Side-chain swaps in a minibinder against a SpoIIAA-like protein

A methionine sits at the heart of the binding site on this SpoIIAA-like protein from Geobacteraceae, in a hydrophobic stretch of helix bordered by charged residues. All structures here are computed, and the effect of each swap is inferred from those predictions rather than measured.

Target sequence: MAVVTIQIQNDIMIVNVVGRLSFDEITDTIKHRYDMVTCHVLWDFSRGNVGDITTEQFKQILALAKEYRPFCEGAKTAYVSTIDSNFGMTRMFSTMAEIAGLPYPYKAFRSFDEAVDWLRE

Starting binder, 70 residues: NPPTPEEMAELTAAMEALEAQQDEVKDGYRYAINTGGLGPEEAEEVRADAMAKLDVLKAKMRVVKRKMDQ

Computed backbone of the complex, before any changes:
């Protein structure tokens, strides 16, 4: 179980995660918070952990994100993970998103500042 | 029993090796999609094949992650 908090910084919605984030918590966040998205999304796992997500569950997450995310030209999604075990998994998720054919890039970072810089390129 | 520093270094190297294999799958996918002149059905087969390979790598990464997170 995780605590999920939302912060808006102009063109970026930051999803802060503390604790172990479950599939249900991810889908709830998308369904109930993505109407607040201005353009970019940053999932910050610096103090959190992504739980075990099956490939089928991940495909469902991507479909929900596509359905609930407001349109923005050039929109991107960044993951921030400072712990090696989380970084490996979020990197895998970013690659799976690309392979699934989503219209916007996903990328994993070890640094919050690098992620923000990339989102605003 | 958390990993020792030496064990953690080995787990980190294992994760990096799996990430390199992920890059090979991603590069193969990009090459096939960008240069193959594929129709929709053939492109979907390429995506499904790449996803299956990533699913295998993801399962291996989960084992490494569980050991790192002890």
């Amino acid at each position: 179980m995780a605590v999920v908090t939302i912060q808006i910084q102009n063109d970026i919605m930051i999803v802060n995660v503390v604790g172990r984030l479950s599939f249900d918590e991810i889908t709830d966040t998308i369904k109930h918070r993505y109407d607040m998205v201005t353009c970019h999304v940053l999932w910050d796992f610096s103090r959190g952990n992504v739980g075990d997500i099956t490939t089928e569950q991940f495909k469902q997450i991507l479909a929900l994100a596509k359905e609930y995310r407001p349109f923005c030209e050039g929109a991107k999604t960044a993951y921030v993970s400072t712990i090696d075990s989380n970084f490996g998994m979020t990197r895998m998720f970013s690659t799976m998103a690309e392979i699934a054919g989503l219209p916007y890039p996903y990328k994993a970072f070890r640094s919050f500042d690098e992620a923000v810089d990339w989102l605003r390129e | 029993n958390p990993p020792t520093p030496e064990e953690m270094a080995e787990l980190t190297a294992a994760m990096e090796a799996l990430e390199a294999q992920q890059d090979e799958v991603k590069d193969g996918y990009r090459y096939a999609i960008n240069t193959g002149g594929l129709g929709p059905e053939e492109a979907e087969e390429v995506r499904a094949d790449a996803m299956a390979k990533l699913d295998v790598l993801k399962a291996k990464m989960r084992v490494v992650k569980r050991k790192m997170d002890q």

That methionine is the target's M92, which forms a nonpolar patch with M89, M96 and I99. The binder's second helix covers the patch, while its first runs past the target's R91, T95 and E98. Each variant is made from the best design so far, called the incumbent.

1. How is binding expected to change with R30K and L54F? It is likely impaired. In the binder's first helix, K30 keeps the arginine's salt bridge to target E98. In the second, F54 meets target M92, T95, M96 and I99, as leucine does. However, binder E19 loses its salt bridge to target R91, and binder Q22 trades target T95 for hydrogen bonds to G88 and R91. The bulkier ring may shift the fit, though neither swap is isolated. Both are dropped.

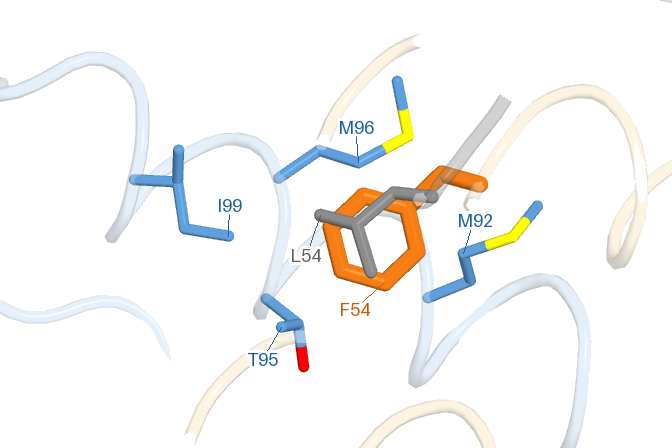
L54F with target M92, T95, M96 and I99, showing the old side chain in gray, the new in orange and target residues in blue. Here and below, any dashes link polar atoms that lie close in one sampled model; the text follows the consensus of the predictions, so the two can differ.

2. Is complex formation favoured or disfavoured by A59E? Favoured, the prediction says. Neither alanine nor glutamate at this second-helix position makes a lasting contact with the target, and binder K65 loses a hydrogen bond to target N86. The contacts do not explain the gain. This variant becomes the incumbent.

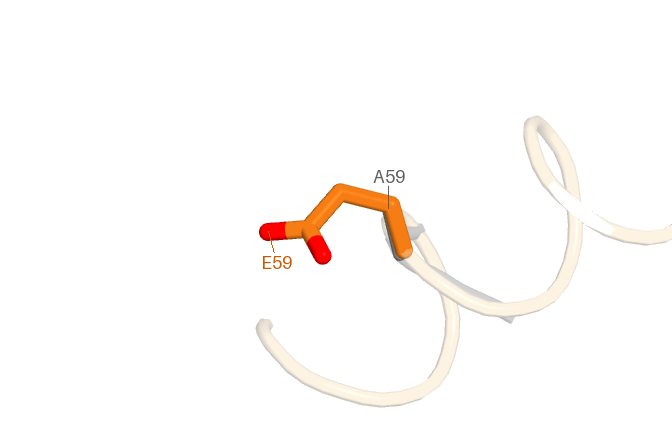
A59E, with no target residue close enough to be drawn.

3. Would M15R with R66Y make a stronger or a weaker candidate? Weaker, by prediction. In the first helix, M15 rests against target G88, whereas R15 forms a salt bridge with target D84 but approaches the positive R110. In the second helix, Y66 gives up the arginine's salt bridge to target D52. Binder L54 also slips off target M92. Charge repulsion or disturbed packing could be responsible, and the incumbent stays.

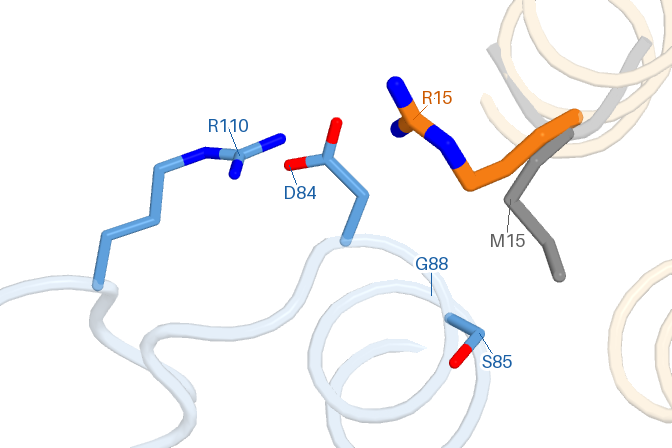
M15R with target D84, S85, G88 and R110.

4. Is the variant with E19K, Q22L and K58G worth synthesizing for tighter binding? Yes, it is predicted to bind better. In the first helix, K19 lies against target F87 and G88, replacing a salt bridge to R91 with like charge near R91 and R110. Binder L22 exchanges glutamine's hydrogen bonds for purely nonpolar contact with target R91, M92 and T95. In the second helix, K58 reaches past target M89, M92, F93 and M96 to bond to the I53 backbone, while G58 only grazes T55 and M92. Removing polar groups from a hydrophobic patch may outweigh the lost bonds, but no single swap can be credited. All three carry forward.

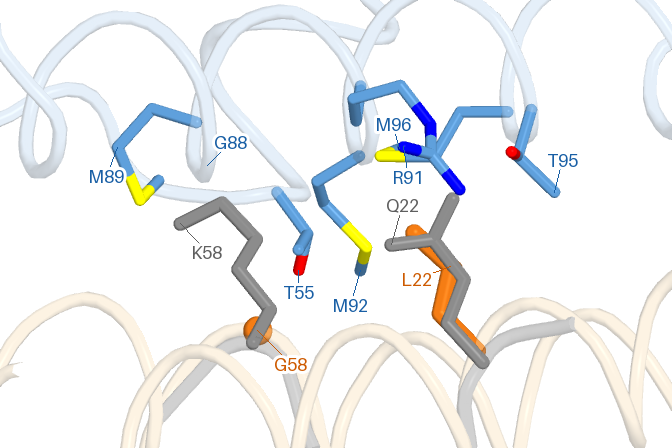
K58G and Q22L with target T55, G88, M89, R91, M92, T95 and M96.

5. What is the expected effect of D23S, R30N and L54M? Binding is likely comparable to the incumbent's. The first helix's salt bridges to target R91 and E98 become hydrogen bonds from S23 and N30, respectively. Binder M54 keeps leucine's contacts with target M92, T95, M96 and I99. Neutral polar groups seem adequate at this edge, and a flexible hydrophobic chain seems to fit the centre. The incumbent is retained.

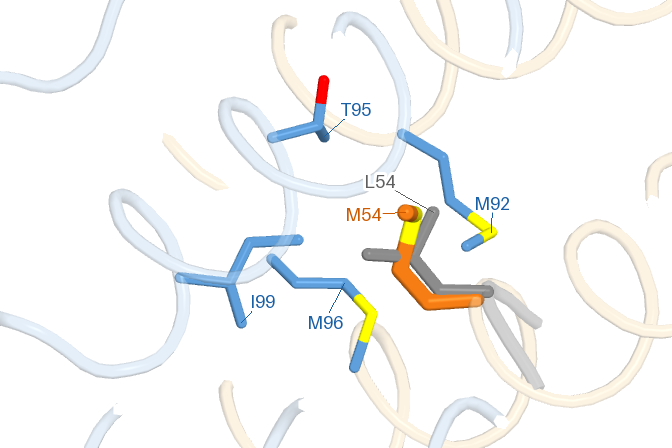
L54M with target M92, T95, M96 and I99.

6. Do K19E and G58H favour or disfavour the complex? They are computed to favour it. Binder E19 regains its salt bridge with target R91, replacing a like-charge pairing. Where glycine hardly reaches the target, H58 nestles against T54, T55, M89, M92 and M96 and hydrogen-bonds to T55 and the I53 backbone. Histidine plausibly suits this partly polar pocket by filling it without needing a charge, although either swap could supply the gain. This variant takes over as the incumbent.

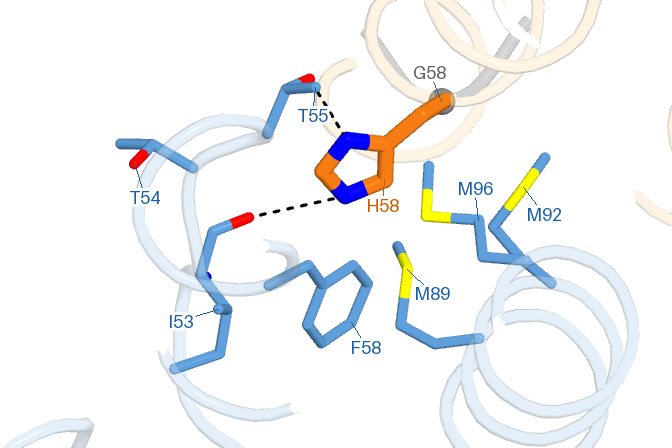
G58H with target I53, T54, T55, F58, M89, M92 and M96.

7. Would R47K with D55E be a stronger or a weaker candidate? Neither; the two designs are modelled as equivalent. Both swaps lie in the second helix. K47 loses arginine's hydrogen bond to the backbone of target I99 and only brushes that residue. Binder E55 preserves aspartate's salt bridge to target K59 and adds contact with T55. Keeping both charges may explain the tolerance. Neither swap is kept.

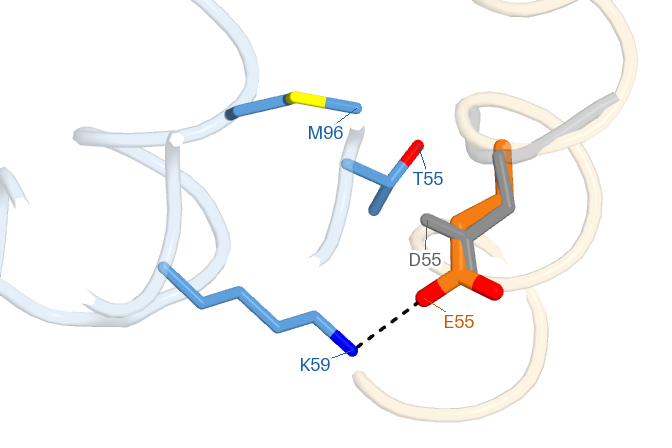
D55E with target T55, K59 and M96.

8. Is E59D worth making if the goal is tighter binding? Probably not; predicted binding looks unchanged. In this incumbent, binder E59 hydrogen-bonds to target T55, which the shorter aspartate scarcely reaches. That bond therefore appears dispensable, at least while the position stays acidic. The binder keeps E59.

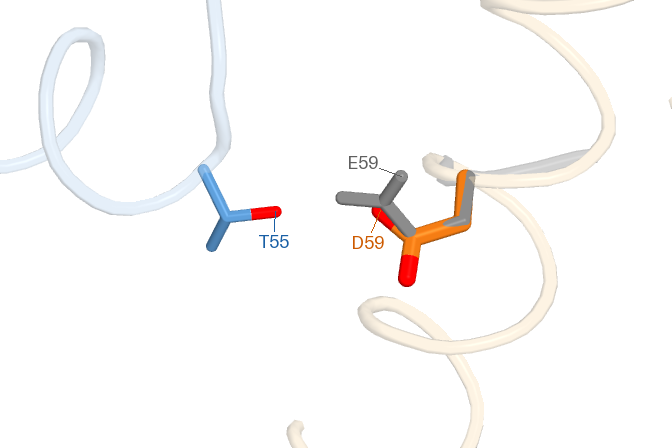
E59D with target T55.

9. How should R66P compare with the incumbent? Its binding is expected to be similar. Proline removes the arginine's packing and salt bridge with target D52, and binder D69 loses its salt bridge to target R20, while binder K65 gains contact with target N86. Proline usually disrupts helices, but it may cost little so near the chain's end. The swap is set aside.

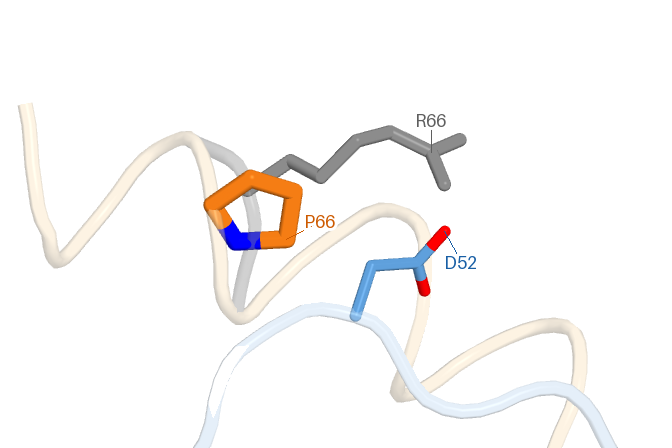
R66P with target D52.

10. Is complex formation favoured or disfavoured by R47K alone? Neither, according to the prediction. Lysine leans on target I99 and A100 in place of arginine's hydrogen bond to the I99 backbone, and binder M51 loses touch with target A100. As in variant 7, the backbone bond seems optional. The incumbent stands.

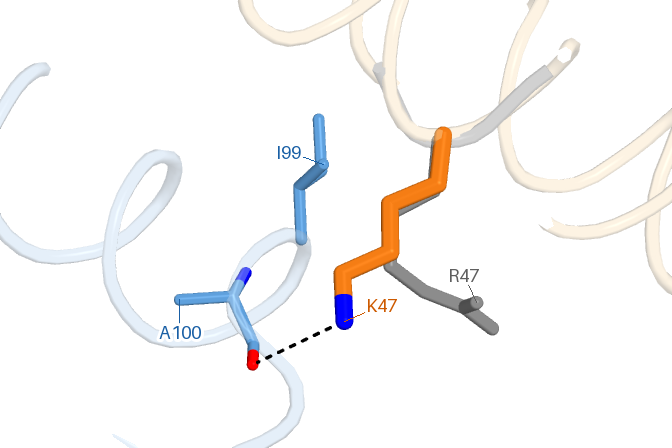
R47K with target I99 and A100.

11. Would G36K, D55E and R62M give a stronger or a weaker binder? Neither; the modelled binding seems equivalent. Binder position 36 lies in a loop and has no stable target contact before or after. Binder E55 again holds target K59 and touches T55. In the second helix, M62 abandons arginine's salt bridge to target D52 and contact with T54, settling against M89. Nonpolar contact may offset the lost charge pair, or that pair may matter little. None of these swaps carries forward.

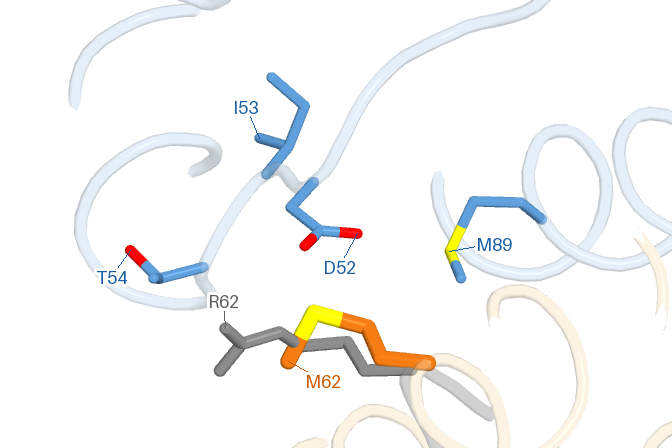
R62M with target D52, I53, T54 and M89.

12. Does R62S merit synthesis as a route to tighter binding? Probably not, as no real change is predicted. The small serine only skims target I53 and M89, and the salt bridge to D52 disappears. Binder H58 gains a hydrogen bond to the target's T55 backbone, and binder K65 meets target N86. This lone swap suggests that position 62 needs neither charge nor length. The incumbent remains.

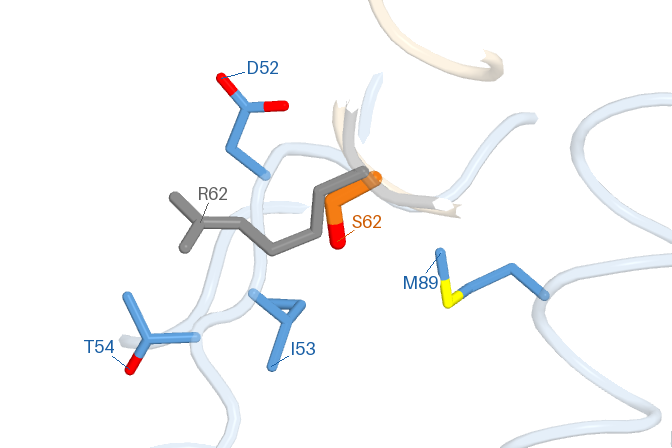
R62S with target D52, I53, T54 and M89.

13. What binding outcome is expected from R30M and E59V? Binding is predicted to be severely impaired, and the binder adopts a different pose. Binder R30 pairs with target E98, but M30 lies against target S85, at the other end of the site. Binder V59 loses glutamate's hydrogen bond to target T55 and finds no regular partner. Since N30 and D59 are tolerated in other variants, making these edge positions hydrophobic may be what unsettles the orientation. The two swaps cannot be separated, and both are discarded.

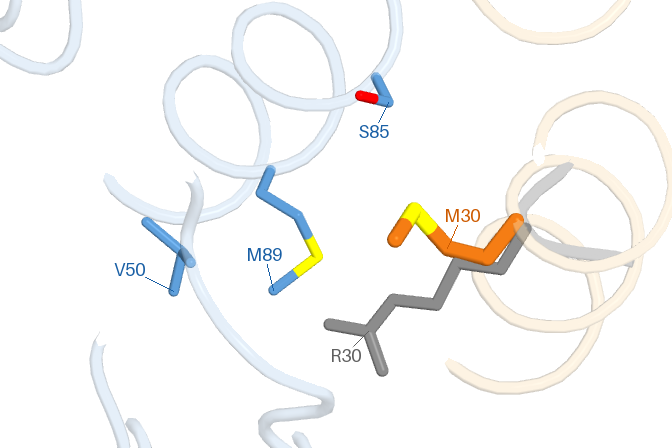
R30M with target V50, S85 and M89, the old binder laid onto the new pose.

14. Do H58V and M61L favour or disfavour association? Neither, in the computed complex. Binder V58 gives up histidine's hydrogen bonds and touches target T55, F58 and M92. A turn along the second helix, L61 keeps methionine's contact with target M92 and adds M89, while binder R62 picks up the bond to the target's I53 backbone. The pocket seems to accept a smaller nonpolar residue, perhaps helped by these neighbours. The incumbent is unchanged.

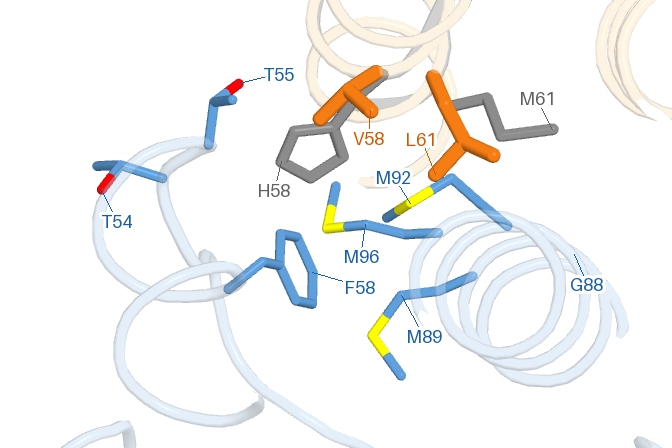
H58V and M61L with target T54, T55, F58, G88, M89, M92 and M96.

15. Would K26R, G39S and H58F make a stronger or a weaker candidate? Neither; predicted binding is about the same. In the first helix, R26 lies on target T95 near the positive R91, just as lysine does. Binder loop position 39 stays without a consistent target contact. The binder's F58 lacks histidine's hydrogen bonds but retains its packing partners and adds the target's F58 and F93. Broader hydrophobic contact may compensate. The incumbent holds.

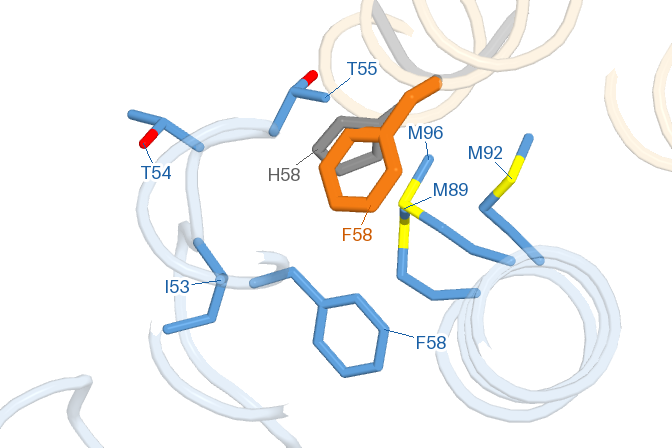
H58F with target I53, T54, T55, F58, M89, M92 and M96.

16. Is the variant with L54Y, K65T and D69T worth synthesizing for tighter binding? No, it is predicted to bind far worse. Binder Y54 hydrogen-bonds to the target's M92 backbone but loses leucine's contact with I99. At the end of the second helix, T65 still touches target S85 and M89 but loses lysine's hydrogen bonds to N49 and the V50 backbone. Binder T69 forfeits a salt bridge to target R20 and hydrogen bonds to N49 and S85. Binder E19 also parts from target G88 and R91. Crowding at the centre and lost polar links could both contribute. The variant is rejected.

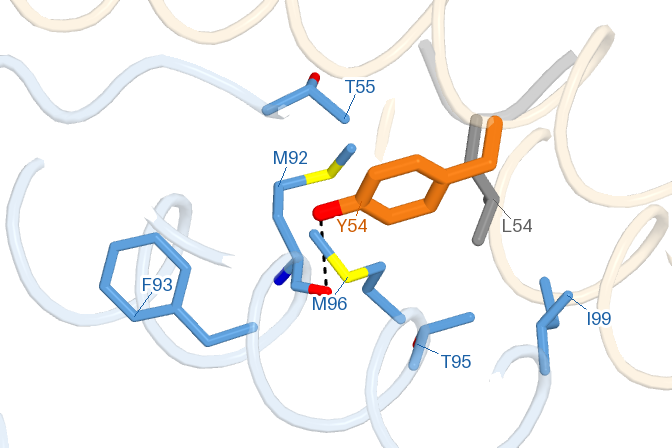
L54Y with target T55, M92, F93, T95, M96 and I99.

The best design overall is variant 6, which carries Q22L, K58H and A59E and is predicted to bind far better than the start.

Final sequence: NPPTPEEMAELTAAMEALEAQLDEVKDGYRYAINTGGLGPEEAEEVRADAMAKLDVLHEKMRVVKRKMDQ

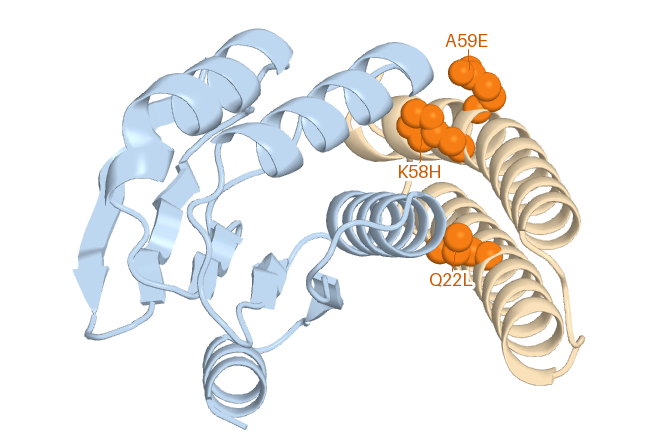
The final complex, with the target pale blue, the binder pale orange and side chains that differ from the start as orange spheres.

The predictions favour a binder whose L22, M51, L54 and M61 form a nonpolar face over the target's M92, T95, M96 and I99. Binder position 54 accepts leucine or methionine. Position 58 appears to suit a side chain that occupies the pocket without a fixed charge: histidine serves, as do phenylalanine and valine alongside other swaps.

Around that core, the favoured design pairs binder E19 with target R91, has an acid at binder position 55 facing target K59, and uses binder K65 and D69 for polar links to target R20, N49, V50 and S85. An acid is also preferred at binder position 59, while positions 47, 62 and 66 each tolerate losing a polar bond. The changes to avoid, all inferred from combined swaps, are aromatic rings at binder position 54, arginine at 15 with tyrosine at 66, hydrophobic residues at both 30 and 59, and threonines at both 65 and 69.